Interviewer: The target is a nuclear transport factor 2 family protein from Flavobacterium.

Target sequence: MQKTITFLILFFFNFGFCQTEKEIKNTLEKLSKEYLTEMYMNRKYEKGSDMWDNTMLIEIQSFYNKTGQGNLSGSVLIDKIKVDVNKYFNQLTSFKVDKILSSEIEYWDEKTICHVFIQYSESLKHKSETIKTMLTFIPSKDKKTWTIQDWKIKDILDKVNRNLY

Starting minibinder: MKEERRRRRRRKLRRLLRIIRELFDDDASKKLIDDFTKILDDEDVDDEKVQQAFSALLRKLFR

Designer: Every structure and effect described here comes from a computed prediction of the interface, not from measurement.

Interviewer: What does Leu23Lys + Leu58Ile do to the binder?

Designer: It is expected to reduce affinity. In the starting design, Leu23 rests against the target's Phe117, and Leu58 against its Met134 and Trp151. The mutant cannot be placed reliably, so its contacts are unknown. Lysine may bring an unwelcome charge to an oily patch, or isoleucine may fit poorly. The start remains the current lead.

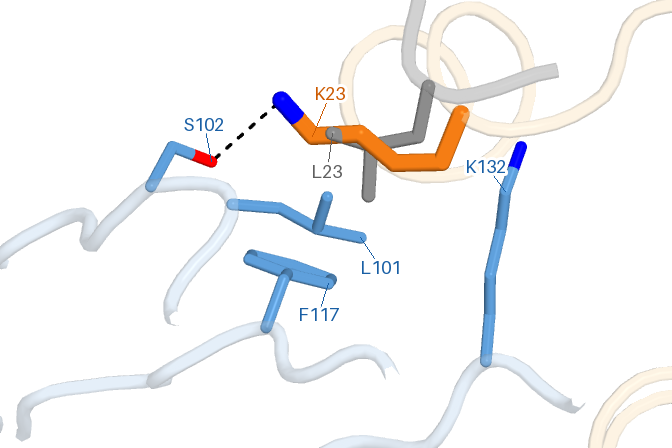
Leu23Lys near the target's Leu101, Ser102, Phe117 and Lys132, with the old side chain gray, the new one orange and target residues blue. Only one of the repeated predictions is pictured each time, with dashes for its possible hydrogen bonds; only those that persist from model to model count as bonds in the text.

Interviewer: And Leu23Phe + Leu58Val, at the same positions?

Designer: That is predicted to bind more weakly. Phe23 keeps the target's Phe117 and also reaches Leu101 and Lys132, while Val58 still meets Met134 and Trp151. The binder's Arg63 loses the target's Ile131, but the contacts offer no clear explanation.

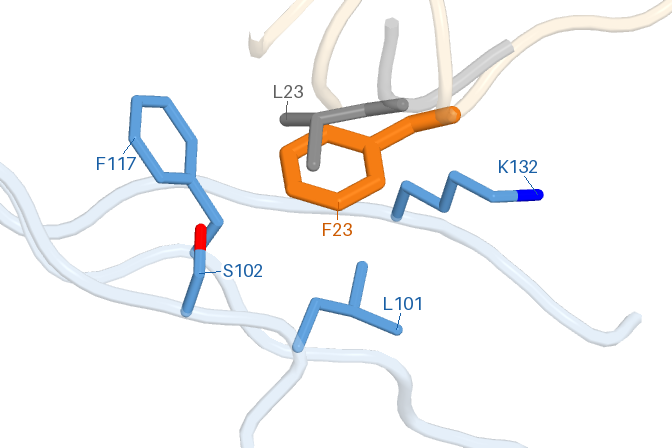
Leu23Phe beside the target's Leu101, Ser102, Phe117 and Lys132.

Interviewer: How about Arg15Asn + Leu61Trp?

Designer: Predicted affinity is about the same, so the current lead stays. Asn15 replaces a salt bridge to the target's Glu104 with a hydrogen bond. Leu61 only grazes the target's Lys132, and Trp61 finds no lasting partner. Elsewhere, the binder's Lys12 gains a salt bridge to the target's Glu21 while Arg63 loses one to Glu129, so gains and losses may cancel.

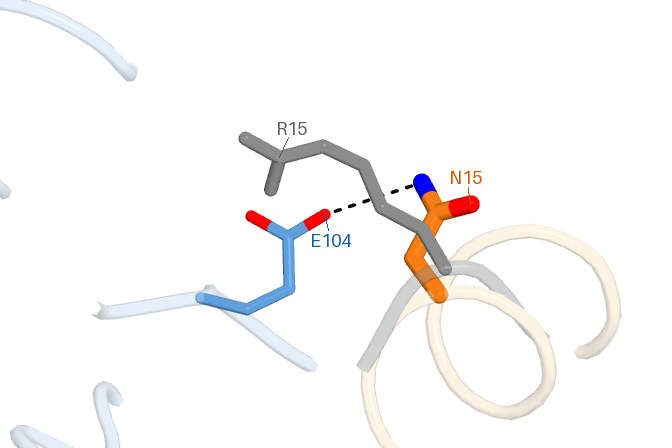
Arg15Asn and the target's Glu104, with the old binder laid onto the new pose.

Interviewer: What happens with Lys12Arg + Ile20Ala?

Designer: It is expected to hurt. Lys12 only brushes the target's Tyr107 and Trp108, whereas Ile20 leans on Phe117. The mutant's position is uncertain, but arginine preserves the charge and alanine removes most of a hydrophobic side chain, making Ala20 the likelier culprit.

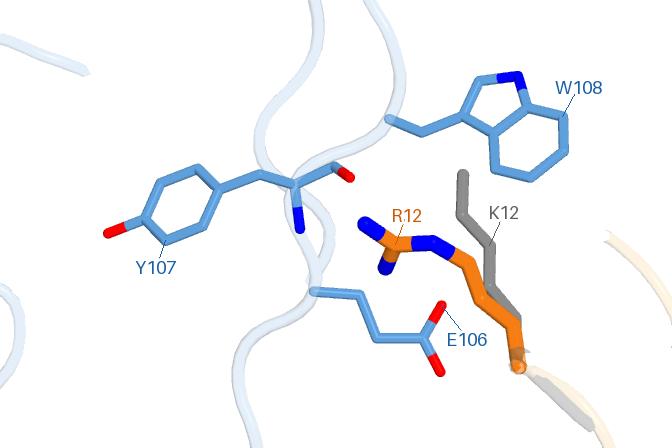
Lys12Arg near the target's Glu106, Tyr107 and Trp108, overlaid on the earlier pose.

Interviewer: And Ile20Leu + Leu58Phe?

Designer: The modelled interface deteriorates sharply, leaving no dependable pose. Both side chains stay hydrophobic, so shape may be the problem. Leucine branches differently against the target's Phe117, and phenylalanine needs more room beside Met134 and Trp151.

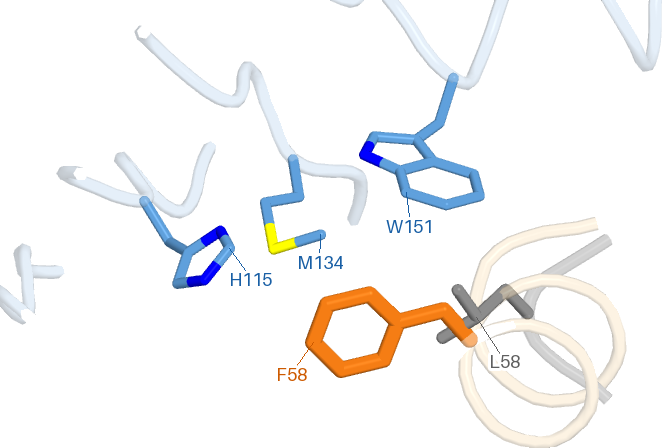
Leu58Phe with the target's His115, Met134 and Trp151.

Interviewer: What about Lys12Leu + Arg63Asn?

Designer: That is expected to be a much weaker binder. Arg63, the binder's last residue, forms a salt bridge with the target's Glu129 and backbone hydrogen bonds to Tyr120 and Lys132. No trustworthy pose emerges for the mutant. Each change removes a positive charge, which plausibly matters on a surface rich in glutamates.

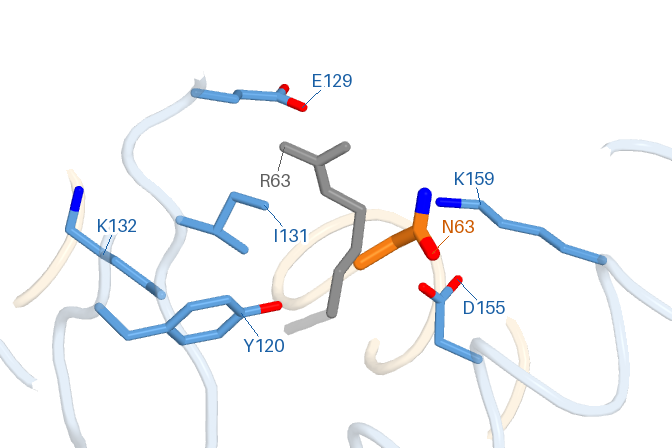
Arg63Asn near the target's Tyr120, Glu129, Lys132 and Asp155, overlaid on the earlier pose.

Interviewer: How does Ile20Ala + Ile39Met fare?

Designer: It is predicted to bind more weakly, with no settled placement. Ile39, in the binder's second helix, has no regular contact with the target. Alanine again shortens the side chain facing the target's Phe117, a suggestive repeat, although Met39 could disturb the binder's own fold.

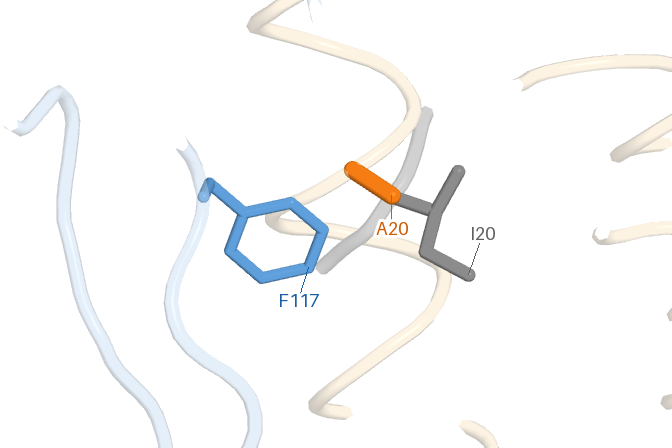
Ile20Ala opposite the target's Phe117.

Interviewer: And Ile20Val + Phe62Tyr?

Designer: This is expected to reduce affinity. Val20 still touches the target's Phe117. Phe62 lies against the target's Phe117, Lys132, Thr133 and Met134, but Tyr62 keeps only Thr133 of these and meets Trp151 and Lys152 instead. Neighbouring Arg63 loses its links to Tyr120, Glu129 and Ile131. Perhaps the added hydroxyl displaces the binder's tail, at a cost that new salt bridges elsewhere cannot repay.

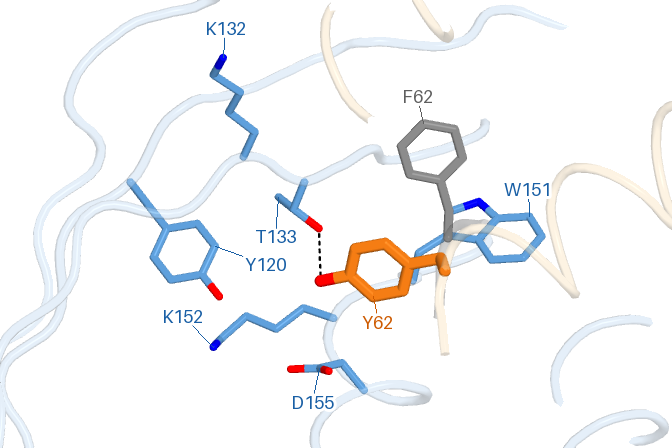
Phe62Tyr among the target's Lys132, Thr133, Trp151 and Lys152, with the old binder laid onto the new pose.

Interviewer: What comes of Arg15His + Ile19Val + Leu23Met + Leu58Asp?

Designer: The modelled interface deteriorates, and the binder's position is unresolved. Arg15 and Ile19 originally engage the target's Glu104, and both become shorter. Met23 stays hydrophobic opposite Phe117. My main suspect is Asp58, since burying a charge against Met134 and Trp151 would be costly.

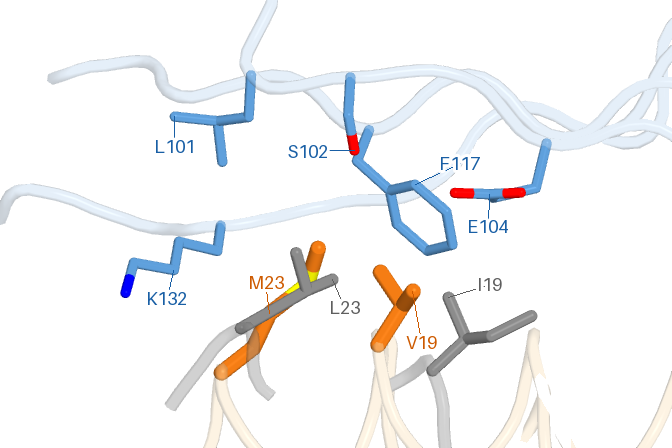
Leu23Met and Ile19Val near the target's Leu101, Glu104, Phe117 and Lys132.

Interviewer: And Leu23Gln + Arg63Tyr?

Designer: It is expected to hurt. Glutamine offers a polar amide where leucine meets the target's Phe117, and tyrosine cannot reproduce the salt bridge to Glu129. Without a credible pose, either explanation is tentative. The starting design is still the current lead.

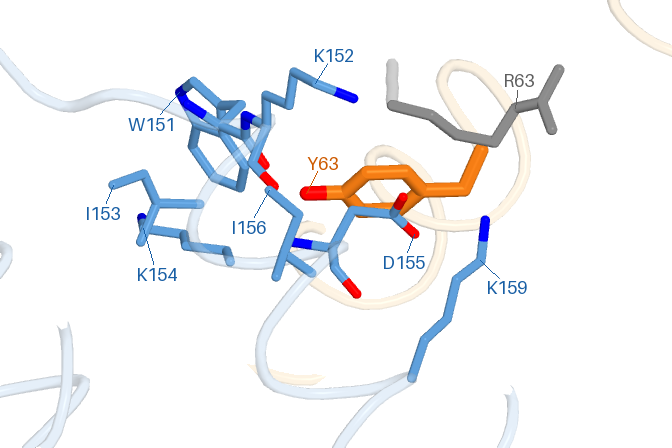
Arg63Tyr near the target's Trp151, Lys154, Asp155 and Lys159, overlaid on the earlier pose.

Interviewer: What does Gln51His + Phe62Leu do?

Designer: It is predicted to bind more tightly and becomes the current lead. Gln51 has no consistent partner, but His51 hydrogen-bonds to the target's Glu106 and lies against Trp108, a setting that suits a polar aromatic ring. Leu62 keeps Thr133 and Met134, trading Phe117 and Lys132 for Trp151. The binder's Lys12 also gains salt bridges to the target's Glu21 and Glu104. His51 is an appealing explanation, though its effect isn't isolated.

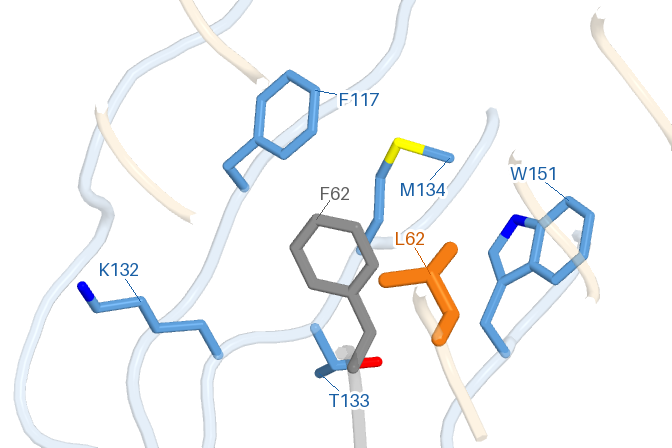
Phe62Leu with the target's Phe117, Lys132, Thr133, Met134 and Trp151.

Interviewer: From there, what about Arg9His + Leu13Phe + Arg15Lys + Leu58Asn?

Designer: That is expected to reduce affinity greatly. His9 preserves contact with the target's Trp108, Phe13 skims Glu106 just as leucine does, and Lys15 retains the salt bridge to Glu104. Asn58, however, keeps Met134 but loses Trp151, suggesting that a small polar group serves this patch poorly. The binder's Lys12 also loses its bridge to Glu104 and its contact with Tyr107.

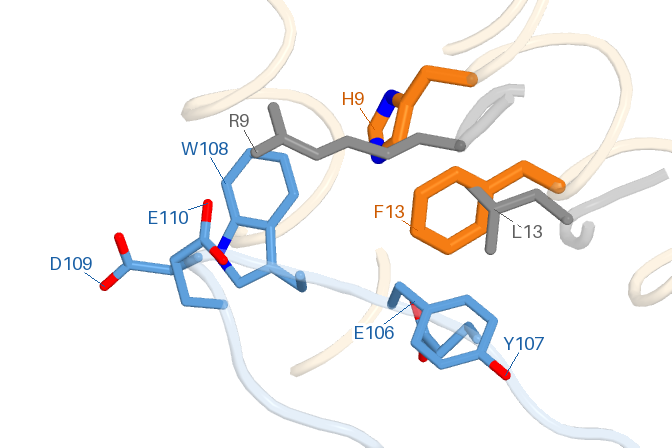
Arg9His and Leu13Phe beside the target's Glu106, Tyr107, Trp108 and Asp109.

Interviewer: And Lys12Met + Leu16Lys + Leu23Tyr + Leu58Asn?

Designer: It is expected to be a far weaker binder, with no reliable pose to inspect. Methionine cannot form Lys12's salt bridges. Lysine brings a charge where Leu16 touches the target's Glu104, His115 and Phe117. Tyr23 adds bulk near Leu101, and Asn58 again puts an amide at a hydrophobic site. Any of these could contribute.

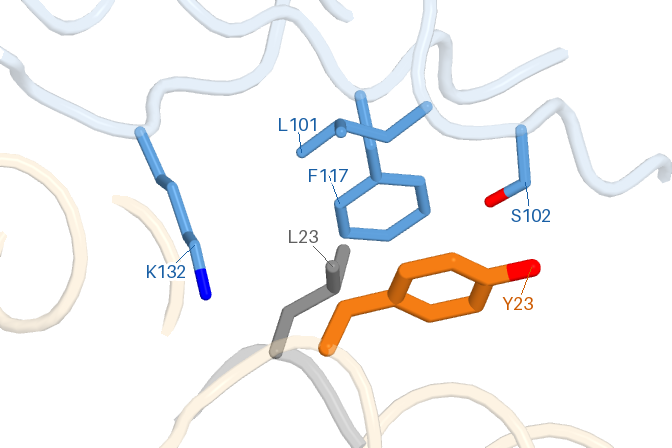
Leu23Tyr near the target's Leu101, Ser102, Phe117 and Lys132.

Interviewer: How about Lys12Arg + Leu16Thr + Phe24Val + Leu62Phe?

Designer: The modelled interface improves greatly, making this the current lead. Arg12 keeps the salt bridge to the target's Glu21 and the Tyr107 contact, and exchanges the Glu104 bridge for a hydrogen bond to Ile105's backbone. Thr16 touches only Glu104. Val24 gives up the target's Lys132, which now forms a salt bridge with the binder's Asp25. The restored Phe62 regains Phe117 and Lys132 while leaving Trp151. Smaller residues at 16 and 24 may let the binder settle better, but the credit belongs to the whole set.

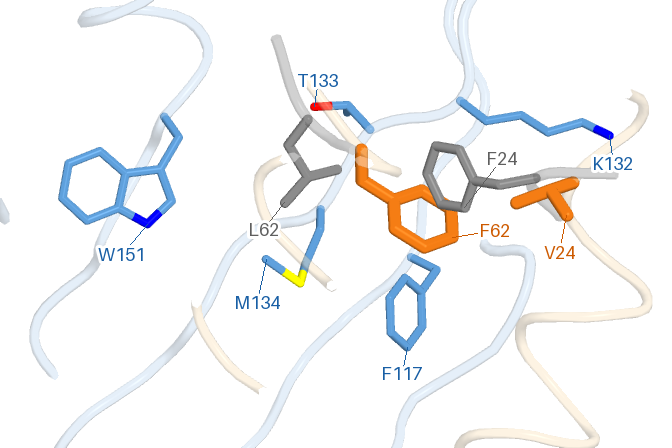
Leu62Phe and Phe24Val with the target's Phe117, Lys132, Thr133, Met134 and Trp151.

Interviewer: What follows from Arg9Gln + Leu13Met?

Designer: It is expected to enhance affinity, and this mutant takes over as the current lead. Gln9 stays against the target's Trp108, while Met13 drops leucine's contact with that ring. The binder's Arg12 now touches the target's Glu106, and His51 gains a hydrogen bond to it. The benefit may therefore be indirect, through how neighbouring side chains sit.

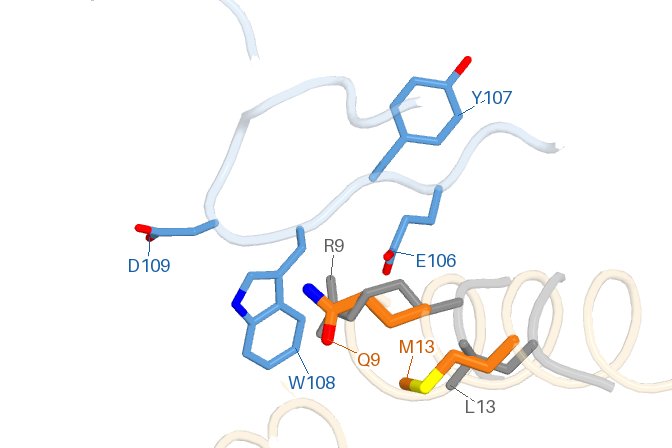
Arg9Gln and Leu13Met near the target's Glu106, Tyr107, Trp108 and Asp109.

Interviewer: And Glu22Lys + Leu23Ile?

Designer: The modelled interface is essentially unchanged, so neither change is kept. Position 22 has no stable contact with either charge. Ile23, like leucine, meets the target's Leu101 and Phe117 and hydrogen-bonds through its backbone to Lys132, consistent with a conservative swap.

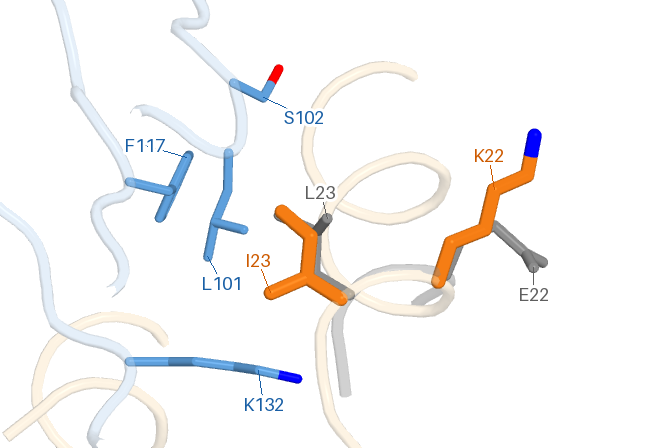
Leu23Ile and Glu22Lys near the target's Leu101, Ser102, Phe117 and Lys132.

Interviewer: What about Asp47Gly + His51Asp + Arg59Leu + Phe62His?

Designer: It is predicted to bind much more weakly. Gly47 loses the target's Trp108. Asp51 still touches that ring and bonds to Asp109's backbone, but loses histidine's hydrogen bonds to Glu106 and Trp108. Leu59 cannot keep the salt bridge to the target's Glu59. His62 leaves the patch around Phe117 and Met134 for Lys154. The whole binder shifts, probably because several anchors go together.

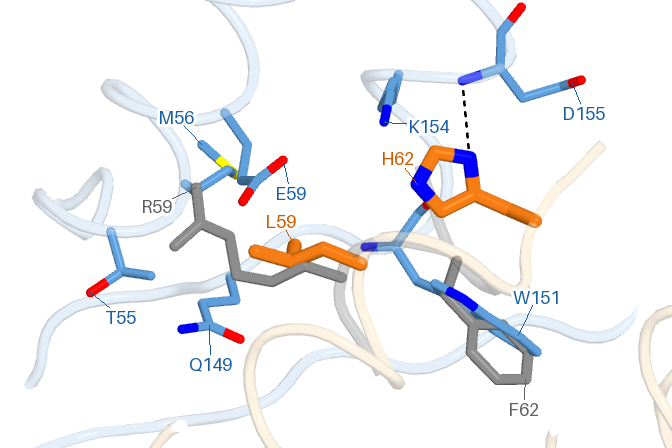
Arg59Leu and Phe62His near the target's Thr55, Glu59, Trp151 and Lys154, with the old binder laid onto the new pose.

Interviewer: Which design comes out best?

Designer: The one carrying Arg9Gln + Lys12Arg + Leu13Met + Leu16Thr + Phe24Val + Gln51His, with Phe62 back as it began. It is predicted to bind far more tightly than the start, and its interface is modelled with confidence.

Final sequence: MKEERRRRQRRRMRRTLRIIRELVDDDASKKLIDDFTKILDDEDVDDEKVHQAFSALLRKLFR

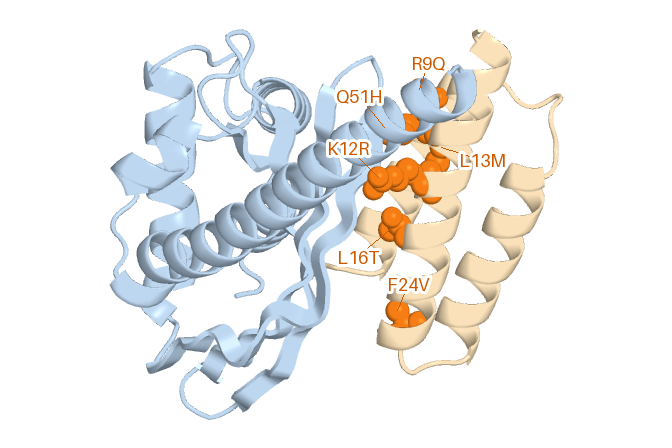
The final complex, with the target pale blue, the binder pale orange and side chains that differ from the start as orange spheres.

Interviewer: So what does this target want from a binder?

Designer: The predictions favor a hydrophobic centre with polar partners around it. The binder's Ile20, Leu23 and Phe62 gather around the target's Phe117, while Leu58 and Phe62 cover Met134. Leucine and isoleucine both appear acceptable at 23, and a small threonine fits at 16. Around this centre, they favor Arg12 and Arg59 opposite the target's Glu21 and Glu59, Asp25 opposite Lys132, and a ring capable of hydrogen bonding, His51, beside Glu106 and Trp108. The binder's Gln9 and Asp47 also touch Trp108, while Ile19 and Phe54 lie against Glu104 and Glu106 respectively.

They disfavor mutants that shrink or reshape Ile20, replace Leu58 or Arg63, put polar side chains at 23 or 62, or remove the positive charge at 12. Because every mutant combines changes, these are patterns rather than verdicts on single residues. Lys12Arg appears in both a weaker and a much stronger predicted binder, so each change needs judging alongside its companions.